Engineer: What surface does the binder cover on this target, a Hedgehog/Intein (Hint) domain-containing protein?

The target sequence is: MPKIDPDPIEEFDCKDQNGKPVIVSKHAILSESSALIGDKVRTSSASHTFRMNGREVIQIDEQTFKVPQTDQLLKIQP

The starting antibody Fv is: VH: EVQLQQSGPELVKPGASVKISCKASGYSSHGRYINWMKQSPEKSLEWIGEINSYSGETTDNQKFKAKATLTVDKSSSTAYMQLKSLTSEDSAVYYCARNILRYWGQGTSVTVSS VL: DIVLTQSPASLAVSLGQRATISCRASESLLEYGENYLQWYQQKPGQPPKVLIYAASILKSGVPARFSGSGSGTDFSLNIHPVEEDDIAMYFCQQFGKEPFTFGGGTKLEIK

The predicted pose of the binder on its target:
């Protein structure tokens, strides 16, 4: 698994389909090329992941995230 | 990262009104909701309500609907809570919070005395 | 309204030992595999500080000696090992149903 910066770049106030509040956070992905020991990962600033409660979510359009495991939709609140 | 700065302490007389401000600042916040809480002197916490800082729409705890009015000024990124018809039971520390209560302001003490 | 019942109301623990704080909800806080419960620490004269969200997820920057567990209606906050800096009030809080509500708090002291 790629190394994830635990400090989010952005946080989005969302609601699930039952109107409950959730936060989706955007995190930089820190890539590491592995060799035996001590190698550093080159960071790709264009690579990001979105998380909801530690669970990866997928942005499917400008205002919507999807939880792959449950197909739940999380709407960014306008 | 996210900072919430509240207005200073208030000492007021019964029957008066007070307006508390909560200004958001700091790193890239896309949060829409500002929540307000009351903490009584015995340390109990109560949720007053929330306001969408973009639309101005509110969701209020029915217990506080007649007591508190929530507003926002989008141009200054400032939320306000007005408390009216103050009594000694309104003496408390009031907090604003953002991101599902994950970032809290420093609190505003309101003391109602005769 | 969902009532959150914390126990104990007060807890004295020796340095280096384990503190366990319980929070029981009057209705389930579990939906779609997510528990809508957060834990807070509040030191005198300070606002509450989030420790744990979604019942078990440690907020970034919170020491690993804090942990949360439980699901549905029964939740626990554990602190192990307890340190001097942990003297504070601790609250649980739910987002499962409006109005959002808080537990009554647990005061942690060092023996």
């Amino acid at each position: 698994m790629p190394k994830i910066d635990p400090d989010p770049i952005e946080e989005f106030d969302c609601k699930d389909q039952n109107g409950k509040p959730v936060i989706v956070s955007k995190h930089a992905i820190l890539s590491e090329s592995s060799a035996l020991i001590g190698d550093k990962v080159r960071t790709s600033s264009a690579s990001h992941t979105f998380r909801m409660n530690g669970r990866e979510v997928i942005q499917i359009d400008e205002q919507t995230f999807k939880v792959p495991q449950t197909d739940q939709l999380l709407k960014i609140q306008p | 990262e996210v900072q919430l700065q509240q207005s200073g302490p208030e000492l007021v007389k019964p029957g008066a009104s007070v307006k508390i401000s909560c200004k958001a600042s700091g790193y890239s916040s896309h949060g829409r909701y500002i929540n307000w809480m009351k903490q009584s002197p015995e340390k109990s916490l109560e949720w007053i309500g929330e306001i969408n800082s973009y639309s101005g729409e509110t969701t209020d705890n029915q217990k506080f609907k007649a007591k508190a009015t929530l507003t926002v000024d989008k141009s200054s990124s400032t939320a306000y809570m007005q408390l009216k018809s103050l009594t000694s039971e309104d003496s408390a520390v009031y907090y604003c919070a953002r991101n599902i209560l994950r970032y809290w302001g420093q609190g505003t003490s309101v003391t109602v005395s005769s | 309204d969902i009532v959150l019942t914390q126990s104990p109301a007060s807890l004295a623990v020796s340095l280096g030992q384990r503190a366990t704080i319980s929070c029981r909800a009057s209705e389930s806080l579990l939906e779609y595999g997510e528990n809508y419960l957060q834990w807070y620490q509040q030191k005198p004269g300070q606002p509450p500080k989030v420790l744990i969200y979604a019942a078990s997820i440690l907020k970034s920057g919170v020491p690993a000696r804090f942990s949360g567990s439980g699901s549905g209606t029964d939740f626990s906050l554990n602190i192990h090992p307890v340190e001097e800096d942990d003297i504070a009030m601790y609250f649980c809080q739910q987002f499962g149903k409006e109005p959002f509500t808080f537990g009554g708090g647990t005061k942690l002291e060092i023996k």

Analyst: The heavy chain meets an acidic strand around E10, E11 and D13, plus the C-terminal Q77 and P78. Its CDR-H3 covers hydrophobic P21, V22 and I23, while the light chain reaches D16, K20 and the loop from M52 to R55. Numbering is sequential along each chain, and residues not marked heavy or light are the target's. Structures and binding outcomes alike are computed, not measured.

Engineer: Say we put heavy G31→Q into CDR-H1. Gain, loss, or no real change in predicted binding?

Analyst: A large predicted gain. Glycine only grazes E11 and D13, whereas glutamine packs against E11, and heavy H30 adds a backbone hydrogen bond with D13. Seating the loop better on this strand probably outweighs the contacts lost with I9, Q77 and P78. This becomes the running best.

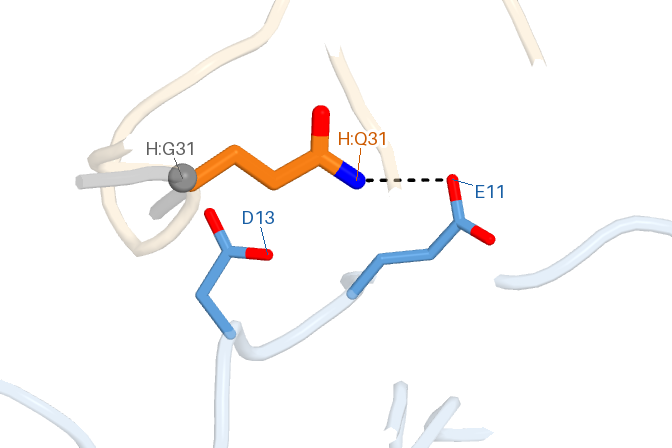
Heavy G31→Q beside E11 and D13, with the old side chain gray, the new one orange and target residues blue. Here and below, any dashes link polar atoms that lie close in one sampled model; the text follows the consensus of the predictions, so the two can differ.

Engineer: Is predicted binding preserved, improved, or reduced following heavy Y27→R in CDR-H1?

Analyst: Preserved. Neither side chain holds a steady target contact, so the added charge apparently finds no partner. The running best stands.

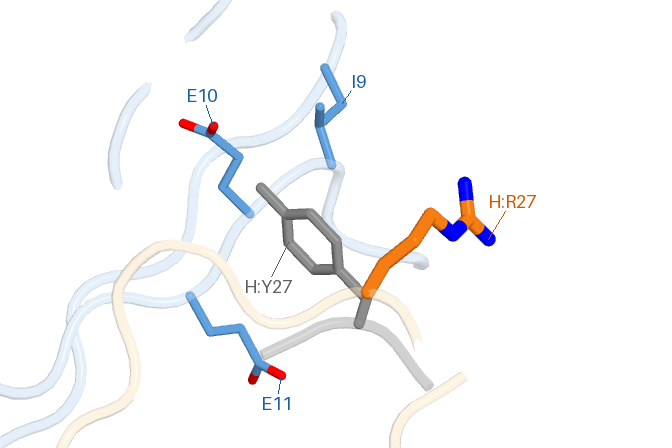
Heavy Y27→R with I9, E10 and E11.

Engineer: Is the variant with heavy Q31→L and light G96→H an improvement over the running best?

Analyst: No, a large predicted step backward. Heavy Q31 packs on E11, and light G96 in CDR-L3 bonds to K20 through its backbone. With both replaced, the model cannot place the binder reliably, so neither substitution can be singled out.

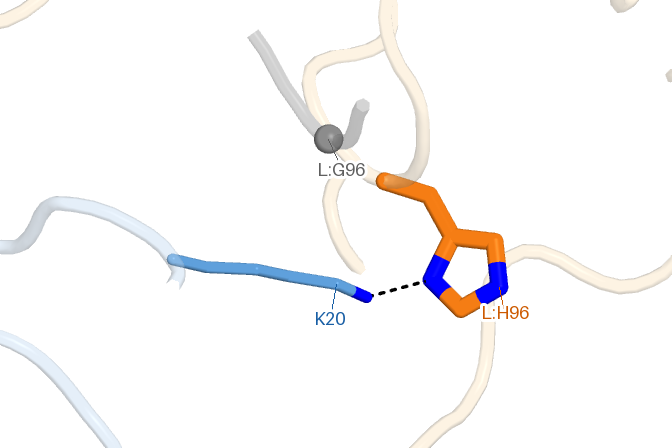
Light G96→H with K20.

Engineer: Say we combine heavy N52→F and light A54→N, in each chain's second CDR. Gain, loss, or no real change?

Analyst: A large predicted loss. Heavy N52 hydrogen-bonds to the P78 backbone, which a phenylalanine side chain cannot do, and light A54 rests against N53. Lost bonding or crowding could matter, but the variant's placement is too uncertain to tell.

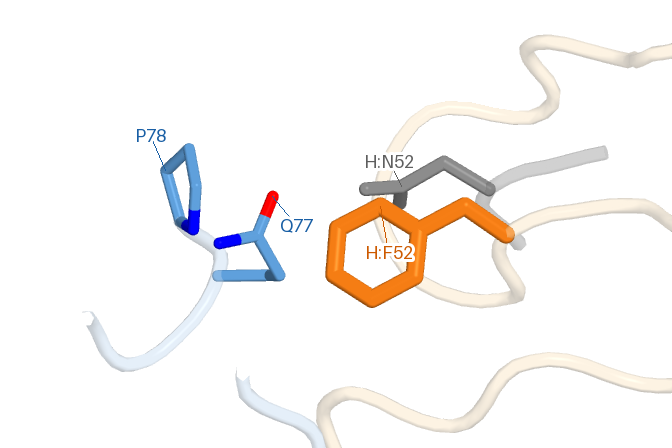
Heavy N52→F with Q77 and P78.

Engineer: Is binding preserved, improved, or reduced following heavy N99→I in CDR-H3?

Analyst: Reduced, in the prediction. Asparagine hydrogen-bonds to E11 and packs on I23. Isoleucine touches both but cannot make that bond. A nonpolar group against a carboxylate is probably a poor trade, even though heavy Y103 picks up a bond to E11.

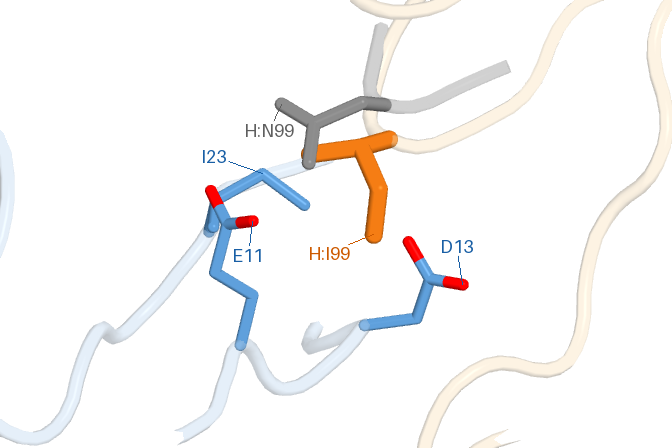
Heavy N99→I with E11, D13 and I23.

Engineer: Does heavy Y103→N with light I57→H improve on the running best?

Analyst: No, it's predicted to be on par. Heavy 103 in CDR-H3 gives up only a faint E11 contact. Light 57 in CDR-L2 still packs on N53 and adds a hydrogen bond to its backbone. Gains and losses elsewhere, including loss of the bond from heavy N99 to E11, may cancel. Neither substitution is kept.

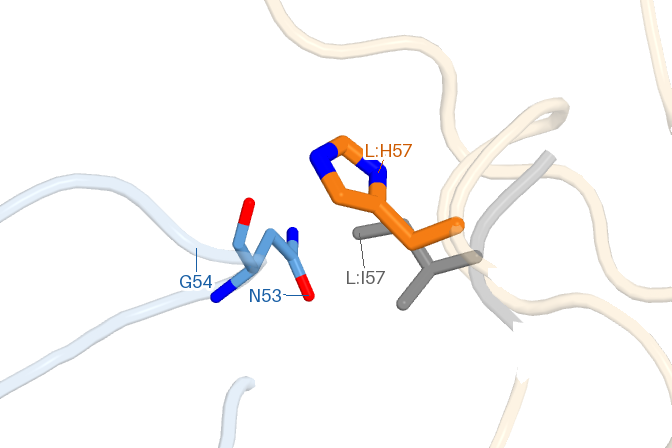
Light I57→H with N53 and G54.

Engineer: Say we introduce heavy N99→Y. Gain, loss, or no real change?

Analyst: A predicted loss. Tyrosine packs on E11 but loses asparagine's hydrogen bond and its I23 contact. Heavy Q31 also comes off E11, suggesting the ring is too bulky here.

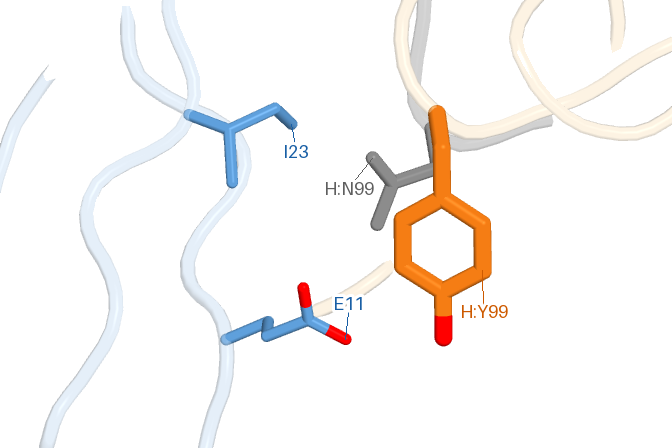
Heavy N99→Y with E11 and I23.

Engineer: Is binding preserved, improved, or reduced following heavy Y33→W in CDR-H1?

Analyst: Greatly reduced, the model predicts. Tyrosine packs on D13, K15 and Q77 and hydrogen-bonds to Q77. Tryptophan retains only the D13 packing and the backbone bond to D13. The larger ring probably fits poorly, and new bonds elsewhere do not compensate.

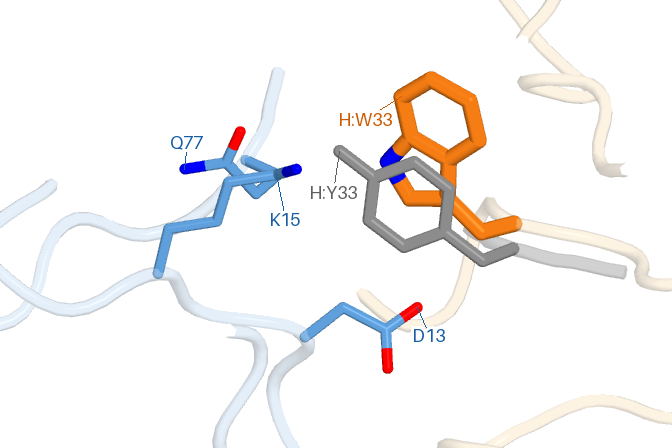
Heavy Y33→W with D13, K15 and Q77.

Engineer: Is heavy N99→S with heavy I100→L an improvement over the running best?

Analyst: No, it's on par in the prediction. Serine loses the I23 contact but still bonds to E11, and leucine covers P21, V22 and I23 as isoleucine does. Each seems to conserve the chemistry its site needs. The running best is unchanged.

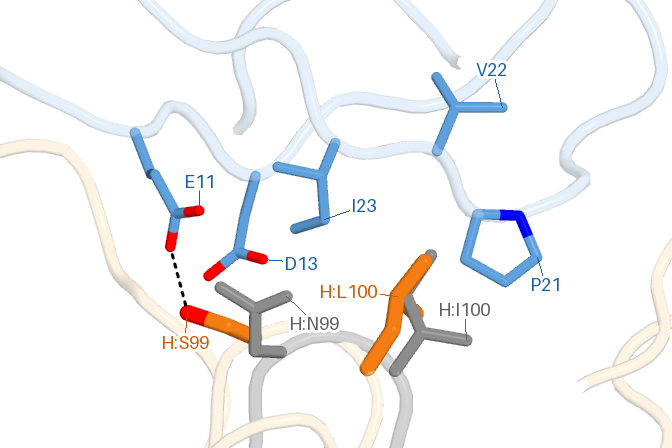
Heavy N99→S and I100→L with E11, D13, P21, V22 and I23.

Engineer: Say we make heavy Y27→K. Gain, loss, or no real change?

Analyst: No real change is predicted. Lysine, like tyrosine, has no lasting contact with the target. Heavy S29 gains a bond to E10, while the light chain loses packing on N18 and V22.

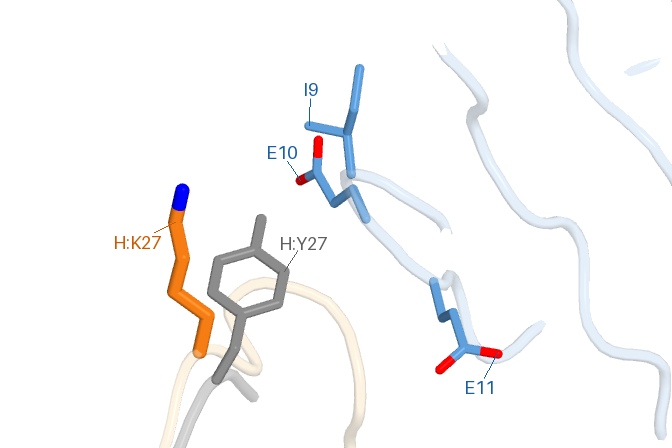
Heavy Y27→K with I9, E10 and E11.

Engineer: Is binding preserved, improved, or reduced following heavy I100→L with light G96→D?

Analyst: It's predicted to be reduced. Leucine keeps the hydrophobic contacts, and aspartate keeps the backbone bond to K20 without adding a salt bridge. Elsewhere, heavy Y33 leaves K15 and light E31 loses its bond to N18. Leucine's earlier tolerance casts suspicion on the aspartate, though neither is tested alone.

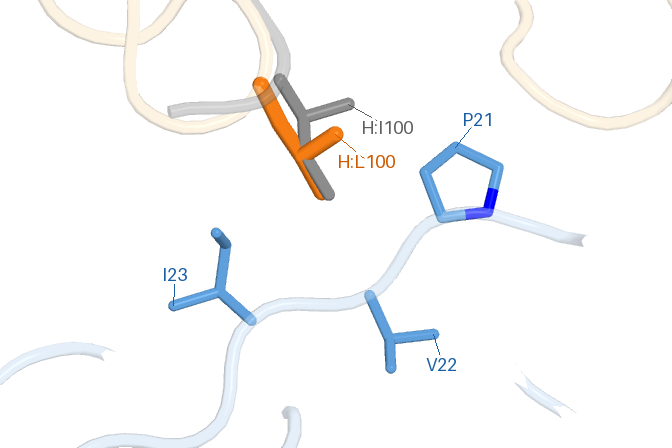
Heavy I100→L with P21, V22 and I23.

Engineer: Does heavy Y27→V with heavy N99→D improve on the running best?

Analyst: No, it's a predicted step backward. Heavy 27 remains out of steady contact. Aspartate at heavy 99 still packs on I23 but replaces the E11 hydrogen bond with a negative charge near E11 and D13. Repulsion is the likely cause, though the pairing leaves that unproven.

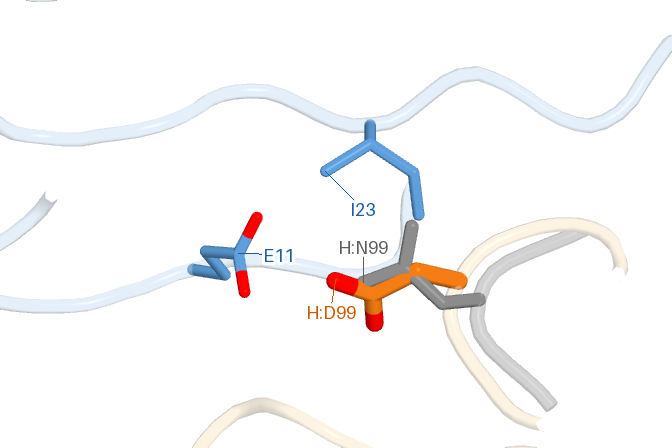
Heavy N99→D with E11 and I23.

Engineer: Say we put light E31→S and light E34→Y into CDR-L1. Gain, loss, or no real change?

Analyst: A large predicted loss. Light E31 forms a salt bridge with K20 and a hydrogen bond to N18, whereas serine only packs on K20. Light E34 pairs with R55, bonds to N53 and packs on M52 and N53, whereas tyrosine only packs on N53. Removing both salt bridges plausibly explains it, but their shares are unknown.

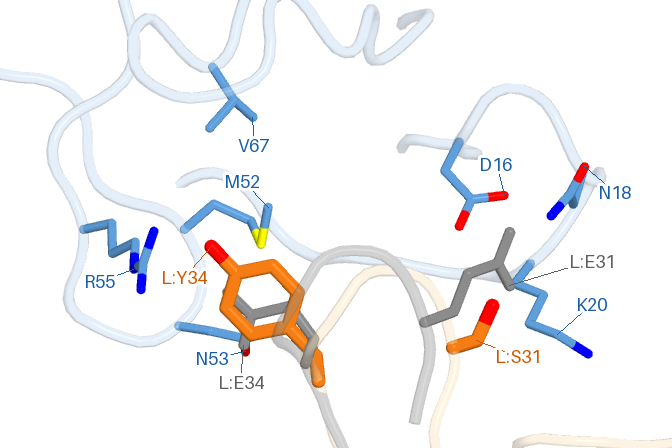
Light E31→S and E34→Y with D16, N18, K20, M52, N53, R55 and V67.

Engineer: Is binding preserved, improved, or reduced following heavy Y33→L with heavy S55→T?

Analyst: Improved, in the prediction. Leucine gives up the K15 contact and Q77 hydrogen bond, but keeps the backbone bond to D13 and, unlike tryptophan, packs on both D13 and Q77. In CDR-H2, threonine reaches P78, where serine has no steady contact. Either change could give a snugger fit, and both enter the running best.

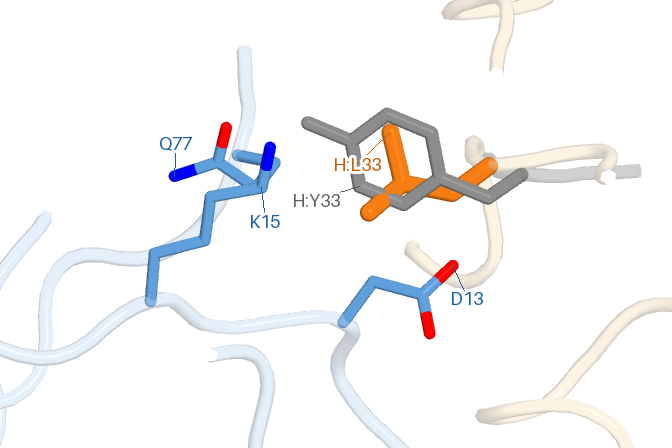
Heavy Y33→L with D13, K15 and Q77.

Engineer: Is heavy R32→Y with light Y36→K, in each chain's first CDR, an improvement?

Analyst: No, a large step backward is predicted. Heavy 32 keeps its D13 backbone bond and P78 packing but loses its hydrogen bond to the P78 backbone. Light 36 trades a hydrogen bond to D16 for a salt bridge and stops packing on K20 and V22. The new charge pair apparently cannot offset the combined losses.

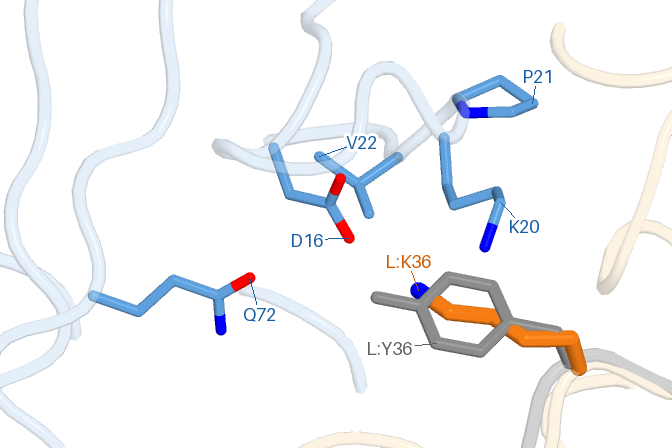
Light Y36→K with D16, K20, P21, V22 and Q72.

Engineer: Say we make light F100→S in CDR-L3. Gain, loss, or no real change?

Analyst: No real change in predicted binding. Serine loses the ring's contact with P21, perhaps at little cost because heavy I100 and light F95 also cover that proline. The running best keeps phenylalanine.

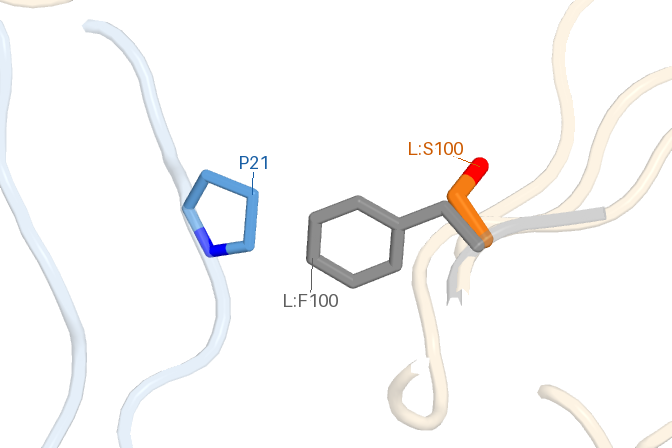
Light F100→S with P21.

Engineer: Is binding preserved, improved, or reduced following heavy I100→V with light E31→D?

Analyst: It's predicted to improve. Valine still covers P21, V22 and I23. Aspartate keeps the K20 salt bridge and packs on K20, though it loses the N18 bond and remains near acidic D16. Heavy R102 now packs on I23, and light Y32 and light Y36 bond to Q17 and Q72, respectively. The shorter side chains may let their neighbors settle closer, but neither earns the credit alone. Both are kept.

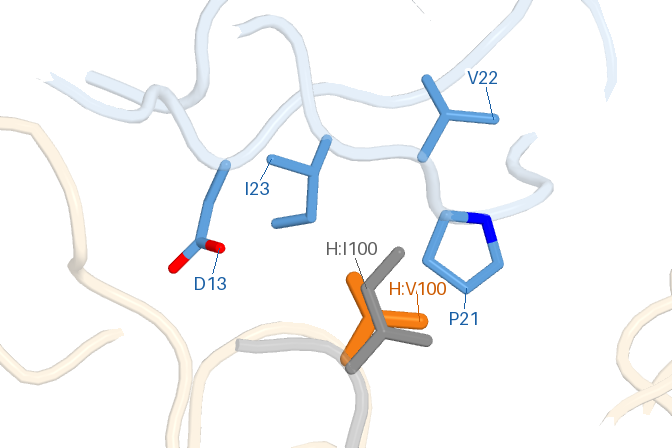
Heavy I100→V with D13, P21, V22 and I23.

Engineer: Which design is best overall?

Analyst: That last variant, carrying heavy G31→Q, Y33→L, S55→T and I100→V, plus light E31→D. Its interface is confidently modelled, and its predicted binding is far better than the starting design's.

Its sequence is: VH: EVQLQQSGPELVKPGASVKISCKASGYSSHQRLINWMKQSPEKSLEWIGEINSYTGETTDNQKFKAKATLTVDKSSSTAYMQLKSLTSEDSAVYYCARNVLRYWGQGTSVTVSS VL: DIVLTQSPASLAVSLGQRATISCRASESLLDYGENYLQWYQQKPGQPPKVLIYAASILKSGVPARFSGSGSGTDFSLNIHPVEEDDIAMYFCQQFGKEPFTFGGGTKLEIK

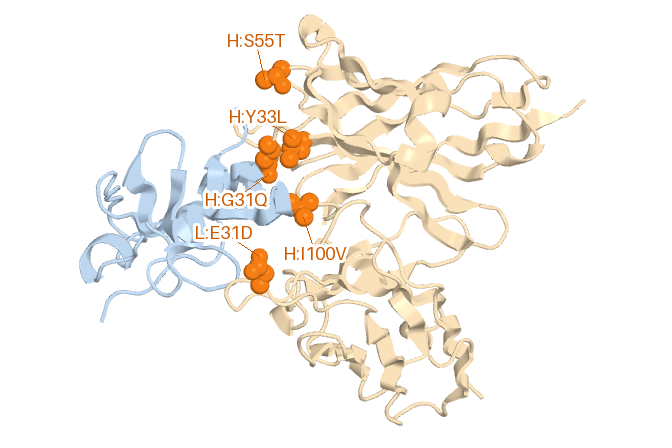
The final complex, with the target pale blue, the binder pale orange and side chains that differ from the start as orange spheres.

Engineer: What does this target want from a binder?

Analyst: Along the acidic strand, the predictions favor backbone bonds from heavy 30, 32 and 33 to D13, glutamine at heavy 31, and a small, neutral hydrogen-bond donor at heavy 99 facing E11. Near the C-terminus, they favor heavy L33 together with heavy T55, while retaining heavy R32 and heavy N52 as bonding partners for P78. The patch from P21 to I23 suits an aliphatic side chain at heavy 100.

On the light chain, they favor acids at light 31 and light 34 facing K20 and R55, and tyrosine at light 36 spanning D16, K20 and V22, though that evidence comes from paired substitutions. Heavy 27 and light 100 look tolerant. They disfavor tryptophan at heavy 33 and nonpolar or bulky residues at heavy 99. Less certainly, they argue against an acid at heavy 99 and against replacing light G96.